Engineer: The site we want to cover on the DUF1524 domain-containing protein from Propionibacterium sp. oral taxon 192 mixes greasy side chains with charged groups and loop backbone. How does an 81-residue minibinder bury the first without stranding the rest?

The target sequence is: MAVGGKSLRFNSAEIDELLNLKYAGQRTFAVLSVLYPGLDLSKKFHEDHIFPKSRFTDKKLTEAGIPADKINDYLTTVNLLPNLQLLAGTANIEKQNSLPSAWIEAAFPSEDKRATYLAENDLDGLPLDLSDFMAFFEQRRQRIRTRLLAALATTPSIPEDEPST

The starting binder is: MSSEEKAEKAIAKIASGDVSFKELKETYEYFEESIDEKGAPNIDIKEAAILYLAVEQSDDPELKEIADKIFDKLIKLYYER

Folding the sequences together gives this model.
């Protein structure tokens, strides 16, 4: 219910637009900050491509065996929110150009901590190859959509004279 | 109830999405005071981000100004290029 055009609630169409946010976009850091638990508030964070953007060129995707009719899908989605996460500076440096499979094993050698991180960050399909990117992207897009609906789709009412406390 | 206790209750309502416009403004004012006085917010990055996203979308110029201020604090405290 909106009164006077002041709705703070995201409707489903507005949530879907958030799924198209790009790396380094105006709202992207804030949305990433909402999505997942465990941010160490003593640190600063970089926006990180889960599948590294440096591997997403026409030449490199062709060399990796990606079918020609799929390459544009890779190029147009690599920068979108479902392929992004926040990493503290040291972890971002260590990740560099690693595919997710190599990165996750190096970053979380403890199997228990790895499983926890994967589950909490909607990454529980890793390790993955580059050929798995589009399936990963769409699955994570749906999980992120669910999280954003839960976090942002409730609109505060503008009540008439509520009793003050 | 102290202003701190009122803000903590409003922050919880923001997280659940059950917050009034008045409570939103009061939470912002408390958030600004905490950041300015202590150098770090009393509410965490996720709650500040939810507040920013809720008010940034509004067509209300007063809320947009509040959103810009929250955004600047979020970036200054937690973002690294």
């Amino acid at each position: 219910m909106a009164v006077g055009g002041k709705s703070l609630r995201f409707n489903s169409a507005e949530i879907d637009e958030l799924l198209n946010l790009k790396y380094a976009g105006q709202r992207t850091f804030a949305v990433l900050s909402v999505l997942y638990p465990g941010l160490d508030l003593s640190k600063k964070f970089h926006e990180d491509h889960i599948f590294p953007k440096s591997r997403f060129t026409d030449k490199k995707l062709t060399e990796a065996g990606i079918p020609a009719d799929k390459i544009n899908d890779y190029l147009t989605t690599v920068n979108l929110l479902p392929n992004l996460q926040l990493l503290a500076g040291t972890a971002n440096i260590e990740k560099q150009n690693s595919l997710p499979s190599a990165w996750i094993e190096a970053a979380f050698p403890s199997e228990d901590k790895r499983a926890t991180y994967l589950a909490e960050n909607d990454l529980d399909g890793l390790p993955l190859d580059l050929s798995d990117f589009m399936a990963f992207f769409e699955q994570r897009r749906q999980r992120i959509r669910t999280r954003l609906l839960a976090a942002l789709a409730t609109t505060p009412s503008i009540p008439e004279d509520e009793p003050s406390t | 109830m102290s202003s701190e206790e009122k803000a903590e209750k409003a922050i919880a309502k923001i997280a659940s999405g059950d917050v009034s416009f008045k409570e939103l403004k009061e939470t912002y004012e408390y958030f600004e005071e905490s950041i300015d006085e202590k150098g770090a917010p009393n509410i965490d990055i996720k709650e500040a981000a939810i507040l920013y996203l809720a008010v940034e979308q509004s067509d209300d110029p007063e809320l947009k100004e509040i959103a810009d201020k929250i955004f600047d604090k979020l970036i200054k405290l937690y973002y690294e290029r």

Analyst: Every structure and binding verdict here comes from computation, not experiment. Each step is compared with the parent, the best design up to that point. Mutations are always in the binder.

Engineer: Say whether Tyr52Arg hurts or helps binding.

Analyst: It is predicted to hurt badly. Tyr52, in helix 3, lies against the target's Arg27 and Ala30, and with arginine the complex has no reliable placement. Losing the ring and bringing a positive charge beside Arg27 may both contribute. The starting design remains the parent.

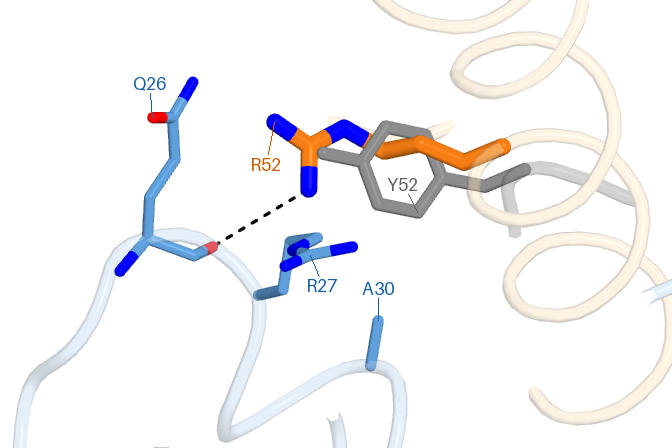
Tyr52Arg near target Gln26, Arg27 and Ala30, with the old side chain gray, the new one orange and target residues blue. In every panel, a dashed line is a polar contact in that particular model; the description keeps to bonds found in a majority of the models.

Engineer: Can you tell me whether Ile45Leu/Ser58Leu improves or worsens binding?

Analyst: It improves it in the model, and becomes the parent. In helix 3, Leu45 keeps the target's Phe29 and Ser33 but leaves Leu41, while Leu58 settles against target Leu8, which serine only grazed. The binder shifts, bringing its Phe71 onto target Phe29 and Ala30 and breaking its Glu56 salt bridge to Arg27. Better hydrophobic burial is plausible, but neither mutation can be credited alone.

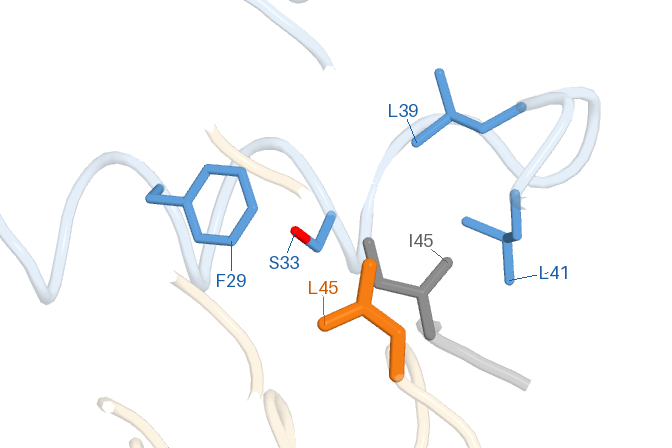
Ile45Leu with target Phe29, Ser33, Leu39 and Leu41.

Engineer: Is the Val55Ala/Gln57Asn variant a poorer binder than the parent?

Analyst: No, it is predicted to be better, and both mutations carry forward. Position 55 gives up only a marginal touch on target Leu8. Asn57 keeps glutamine's contact with target Phe10 and hydrogen-bonds to Glu14 and the Ser7 backbone, so the shorter amide may fit this polar spot better. In helix 1, binder Ala15 also gains contact with target Leu152 and Thr154, including a backbone hydrogen bond to the latter.

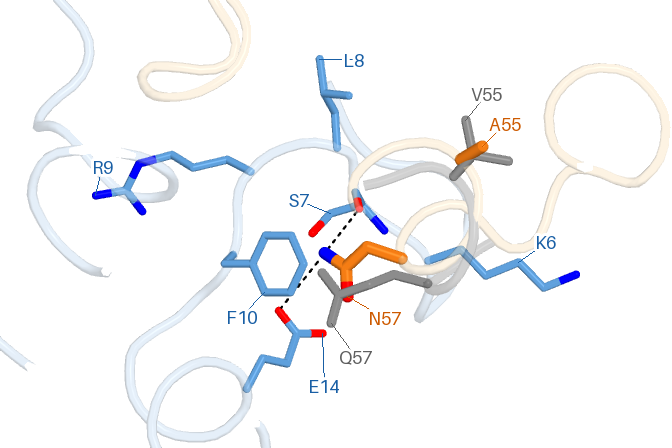
Gln57Asn and Val55Ala with target Ser7, Leu8, Phe10 and Glu14.

Engineer: Does Asn57Gln/Leu58Phe make this a better binder?

Analyst: No, a much worse one by prediction. Gln57 still bonds to target Glu14 but misses the Ser7 backbone. Phe58 keeps target Leu8 and trades Met1 and Ser7 for Lys6. Binder Ala15 loses its hold too. The larger pair may not fit along this loop, though their effects cannot be separated.

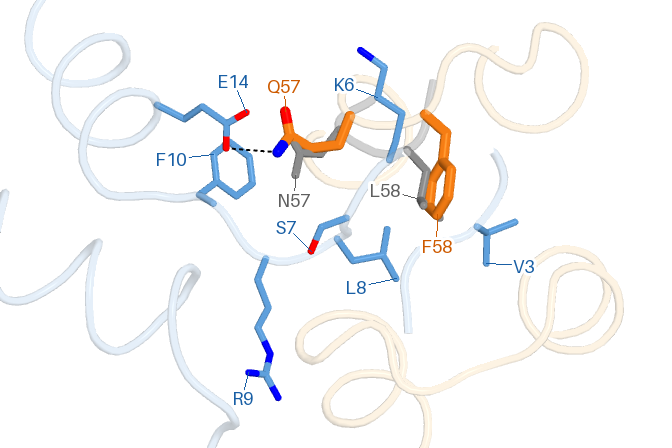
Asn57Gln and Leu58Phe with target Lys6, Ser7, Leu8, Phe10 and Glu14.

Engineer: Is Lys46Arg worth synthesizing if my goal is tighter binding?

Analyst: No, it is expected to bind far worse. Both side chains touch target Pro37 from helix 3, so the local contacts don't explain it. Farther away, binder Ile14 leaves target Leu8, and Ala15 leaves Leu152 and its Thr154 bond. Even a swap that preserves charge can apparently unsettle another helix.

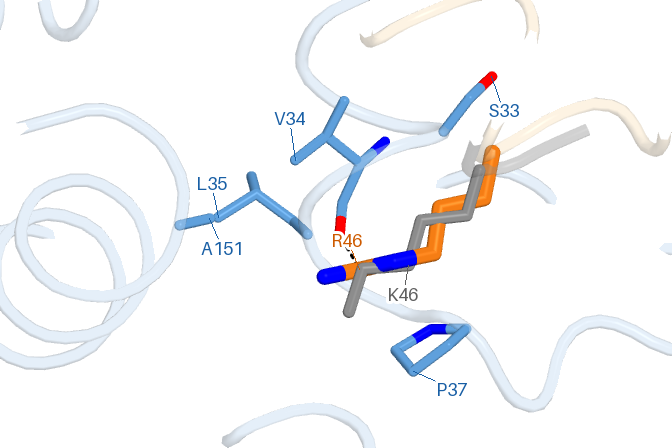
Lys46Arg with target Ser33, Val34 and Pro37.

Engineer: Is Ala15Leu/Tyr79Trp harmful or helpful to the complex?

Analyst: Neither; it is modelled as roughly neutral, so the parent stays. Leu15 only brushes target Leu152 and Thr154, without alanine's backbone bond. Trp79, in the binder's tail, keeps target Phe29 and Glu47, leaves His46 and spreads over Ala24, Gly25 and Gln26. The broader ring might offset the looser helix 1, but neither mutation appears alone.

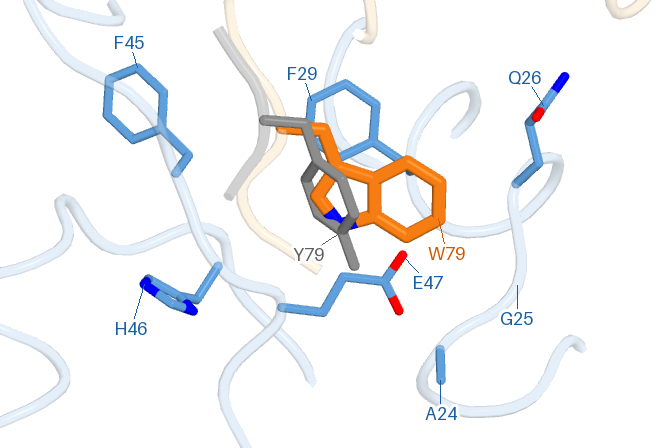
Tyr79Trp with target Ala24, Gly25, Gln26, Phe29 and Glu47.

Engineer: Say whether Tyr78Phe hurts or helps.

Analyst: It hurts greatly in the prediction. At the end of helix 4, phenylalanine retains target Leu41 and the backbone bond to Phe45, but no longer nestles against Phe45. Distant bonds from binder Ser16 to Thr154 and Asn57 to Ser7 also vanish. The missing hydroxyl has no evident target partner, so its role is uncertain.

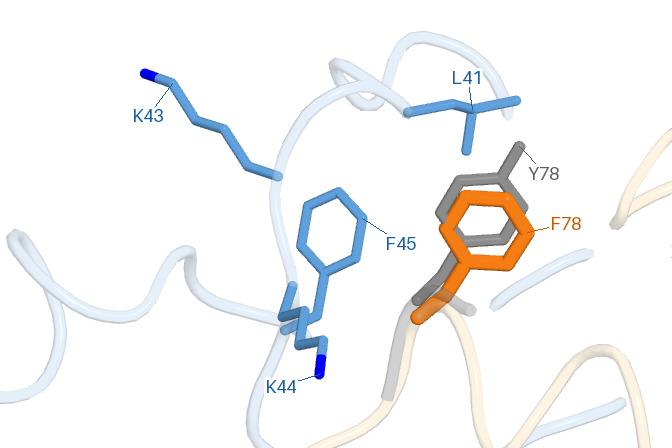
Tyr78Phe with target Leu41, Lys43, Lys44 and Phe45.

Engineer: Does Asn57Ser improve or worsen binding?

Analyst: It worsens computed binding sharply. Serine keeps the target's Ser7 backbone and Phe10 but loses the Glu14 hydrogen bond, and binder Ile14 and Ala15 come away from the target. Glutamine bonds to Glu14 without Ser7, and serine does the reverse, which suggests asparagine has the reach to bridge them.

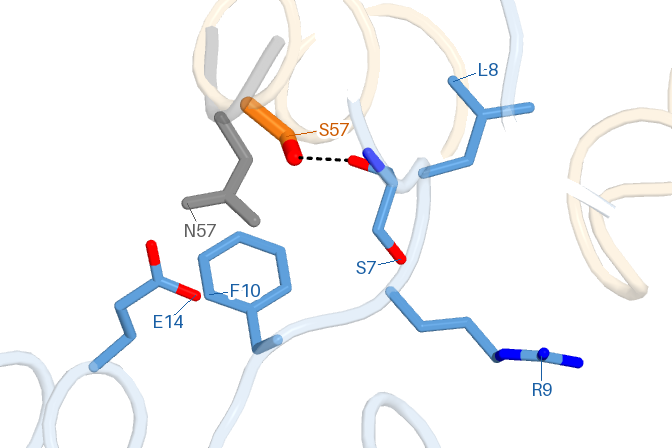
Asn57Ser with target Ser7, Phe10 and Glu14.

Engineer: Is the Leu53Gln/Glu80Lys variant a poorer binder than the parent?

Analyst: Yes, far poorer by prediction, with no trustworthy docked arrangement. In the parent, Leu53 sits among target Phe10, Ala30 and Val31, a nonpolar patch ill suited to an amide. Glu80, in the tail, bonds to target Phe45 and His46 beside Lys44, which could repel another lysine. Either mutation could be responsible.

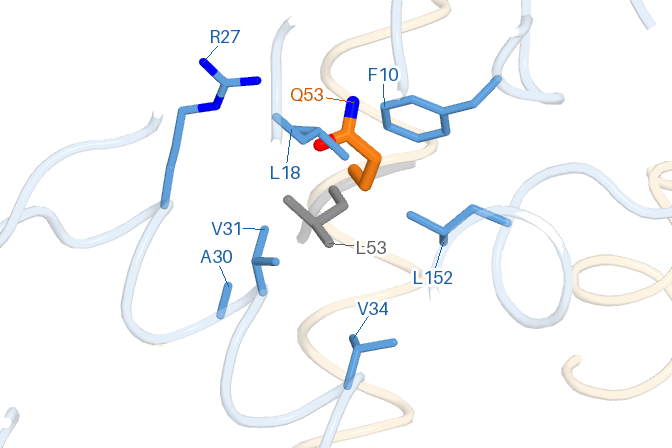
Leu53Gln, with the variant laid onto the parent's pose, near target Phe10, Ala30 and Val31.

Engineer: Does Ile75Ala make this a better binder?

Analyst: No, it is predicted to be about the same, and the parent keeps isoleucine. Alanine in helix 4 still touches target Phe29 but lets go of Gln26. Elsewhere, binder Lys46 gains target Val34, while Glu56 loses the Arg27 salt bridge it has regained in the parent. Bulk at position 75 seems dispensable.

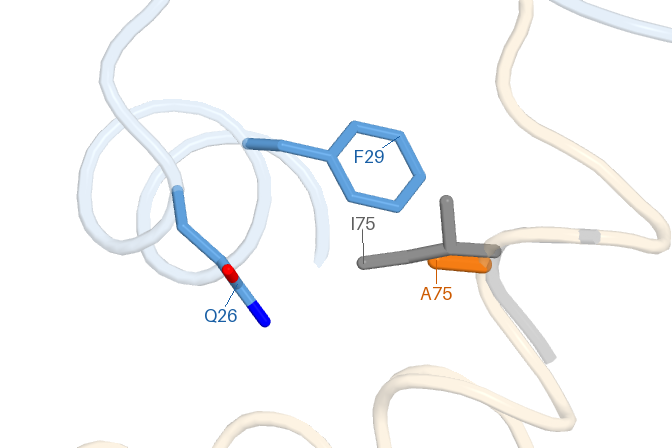
Ile75Ala with target Gln26 and Phe29.

Engineer: Is Asp68Asn worth synthesizing for tighter binding?

Analyst: Yes, likely so: predicted binding improves, and this becomes the parent. Both residues merely skim target Gln26 from helix 4, and binder Asp59 actually loses a salt bridge to target Lys6. Removing a negative charge at the rim may help, but the contacts don't account for the gain.

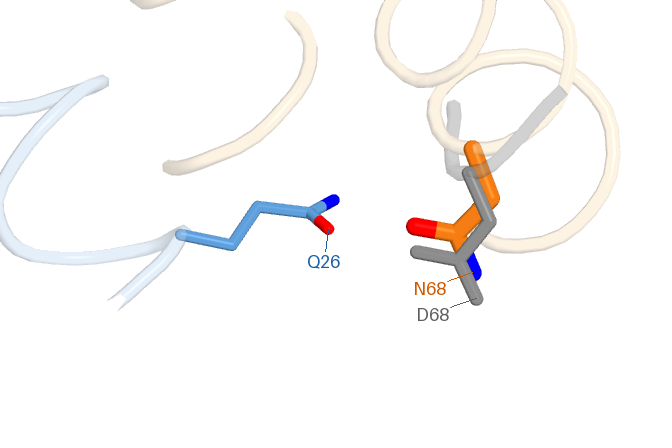
Asp68Asn with target Gln26.

Engineer: Is Glu80Leu harmful or helpful?

Analyst: Harmful, according to the model. Leucine preserves the backbone bonds to target Phe45 and His46 and even adds contact with Lys44, so lost contacts are not the explanation. An acid may simply suit the neighborhood of lysine and histidine better than a greasy side chain does.

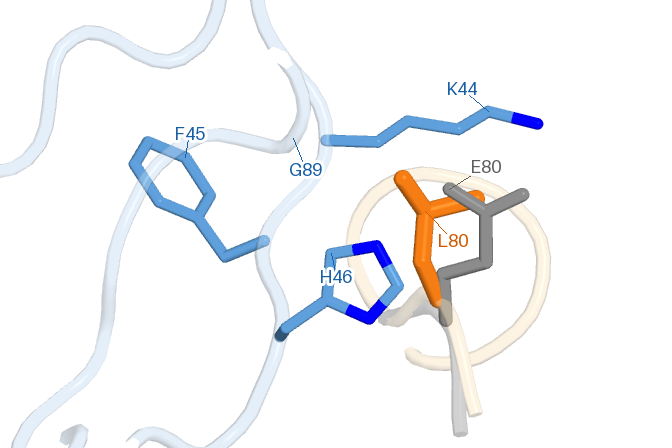
Glu80Leu with target Lys44, Phe45 and His46.

Engineer: Say whether Ser16Glu/Glu80Leu hurts or helps.

Analyst: It is predicted to hurt severely. Leu80 again keeps its backbone bonds. In helix 1, Glu16 loses serine's backbone bond to target Thr154 and only grazes that residue and Arg9. Binder Gly17 and Asp18 also lose target Met1 and Pro156. Since Glu80Leu alone costs less, Ser16Glu probably adds damage by disturbing this turn.

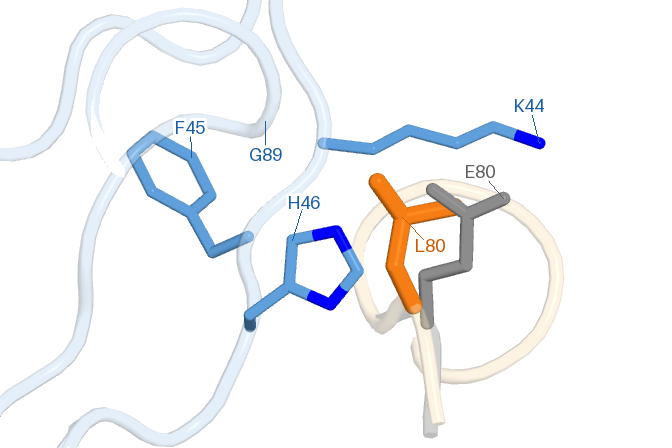
Glu80Leu, from the double variant, with target Lys44, Phe45 and His46.

Engineer: Can you tell me whether Leu24Trp improves or worsens binding?

Analyst: It worsens it in the model. Leu24 reaches from helix 2 to target Leu8, whereas tryptophan finds no lasting target contact, and binder Ala15 separates from Leu152 and Thr154. The large ring probably cannot occupy the space leucine fills.

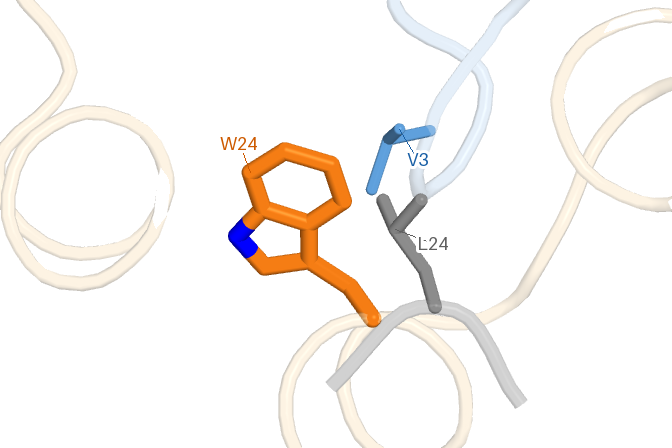
Leu24Trp, with the old binder laid onto the new pose, and target Val3.

Engineer: Is Asn57Tyr/Phe71Leu a poorer binder than the parent?

Analyst: Yes, it is expected to be much poorer. Tyr57 keeps the target Ser7 bond and leans on Leu8, Phe10 and Glu14, but forfeits asparagine's bonds to Glu14 and the Arg9 backbone. Leu71, in helix 4, retains target Gln26 while losing Phe29 and Ala30. Binder Ile14 and Ala15 detach too. Lost polar pairing and lost aromatic coverage are both plausible causes.

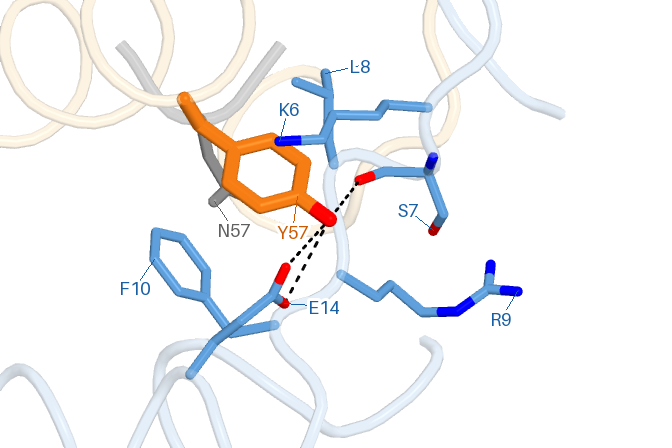
Asn57Tyr with target Ser7, Leu8, Arg9, Phe10 and Glu14.

Engineer: Does Leu24Val/Leu45Lys make this a better binder?

Analyst: No, the prediction is far worse. The shorter Val24 scarcely reaches target Leu8, and Lys45 keeps Ser33 but abandons Phe29. Binder Ala15 again loses its grip. Each mutation thins a hydrophobic contact, and lysine puts charge near an aromatic patch, so both may contribute.

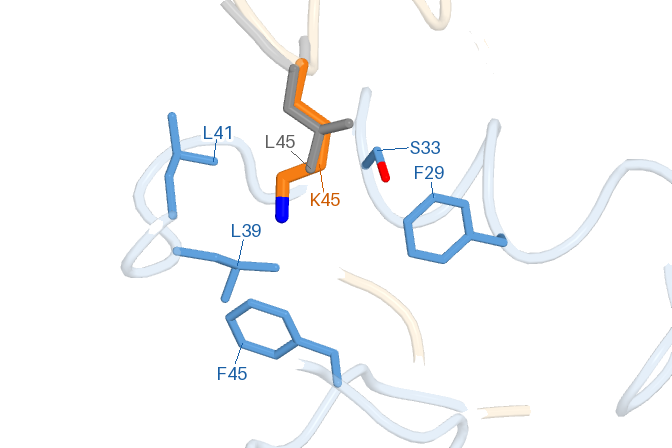
Leu45Lys with target Phe29, Ser33, Leu41 and Phe45.

Engineer: Is Gly17Phe worth synthesizing for tighter binding?

Analyst: No, it probably binds much worse, going by the model. Gly17, in the loop after helix 1, makes a backbone hydrogen bond with target Met1. Phenylalanine exchanges that for contact with Arg9, and binder Ala15 loses Leu152 and Thr154. The turn may need glycine's small size or its backbone freedom.

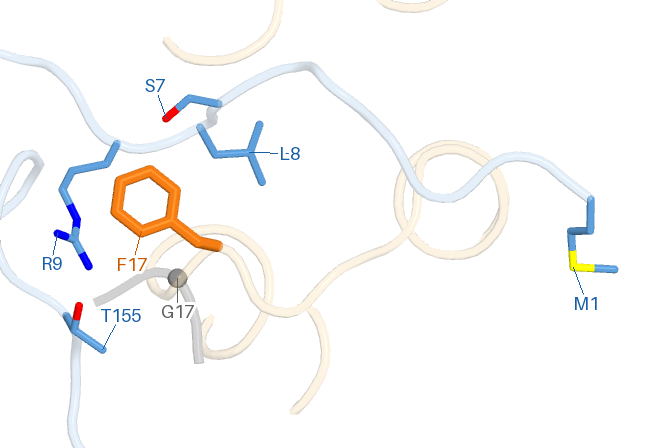
Gly17Phe with target Met1, Arg9 and Thr155.

Engineer: Is Ala49Val/Leu58Ser harmful or helpful?

Analyst: Very harmful, as computed. Val49 keeps target Ala30 and adds Val34, but Ser58 holds none of leucine's partners, target Met1, Val3, Ser7 and Leu8. Binder Ile14 and Ala15 also pull away. Emptying that hydrophobic spot is the more obvious suspect, although crowding by valine cannot be excluded.

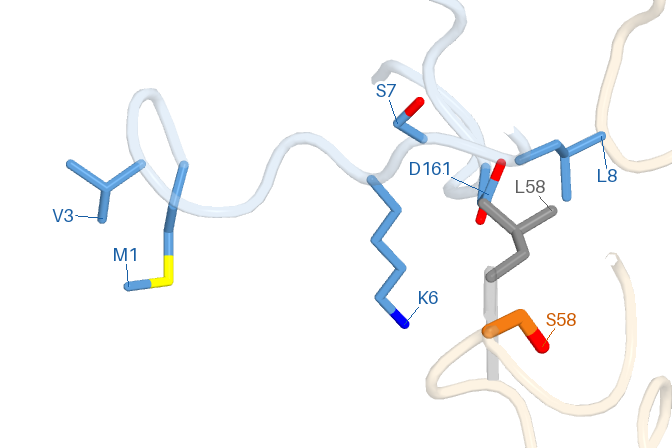
Leu58Ser with target Met1, Val3, Ser7 and Leu8.

Engineer: Which design comes out best overall?

Analyst: The one carrying Ile45Leu/Val55Ala/Gln57Asn/Ser58Leu/Asp68Asn. It has a confidently modelled interface and is predicted to bind far better than the start.

Its sequence is: MSSEEKAEKAIAKIASGDVSFKELKETYEYFEESIDEKGAPNIDLKEAAILYLAAENLDDPELKEIANKIFDKLIKLYYER

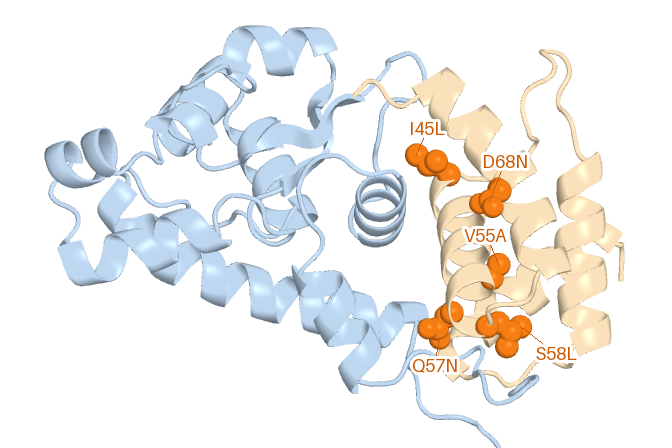
The final complex, with the target pale blue, the binder pale orange and side chains that differ from the start as orange spheres.

Engineer: So what does this target want from a binder?

Analyst: The predictions favor a hydrophobic center with well-fitted polar edges. Binder Leu45, Tyr52, Leu53 and Phe71 cover the target helix from Gln26 to Ser33, while Leu24 and Leu58 meet target Leu8. Position 57 favors asparagine, linking target Glu14 to the loop backbone. Small residues at binder positions 15 to 17 let the backbone bond to target Thr154 and Met1, and the Ala15 contacts disappear in many weaker variants. At the other end, Tyr78 and Glu80 pair with the target strand at Phe45 and His46.

The models also prefer lysine to arginine at 46 and asparagine to aspartate at 68, for unclear reasons, and tolerate alanine at 75. They argue against charged or strongly polar replacements in the hydrophobic center, bulk at 17 or 24, and dropping the Tyr78 hydroxyl or the Glu80 acid. The preferences at 45, 53, 58 and 71 are less certain, because they rest on paired mutations.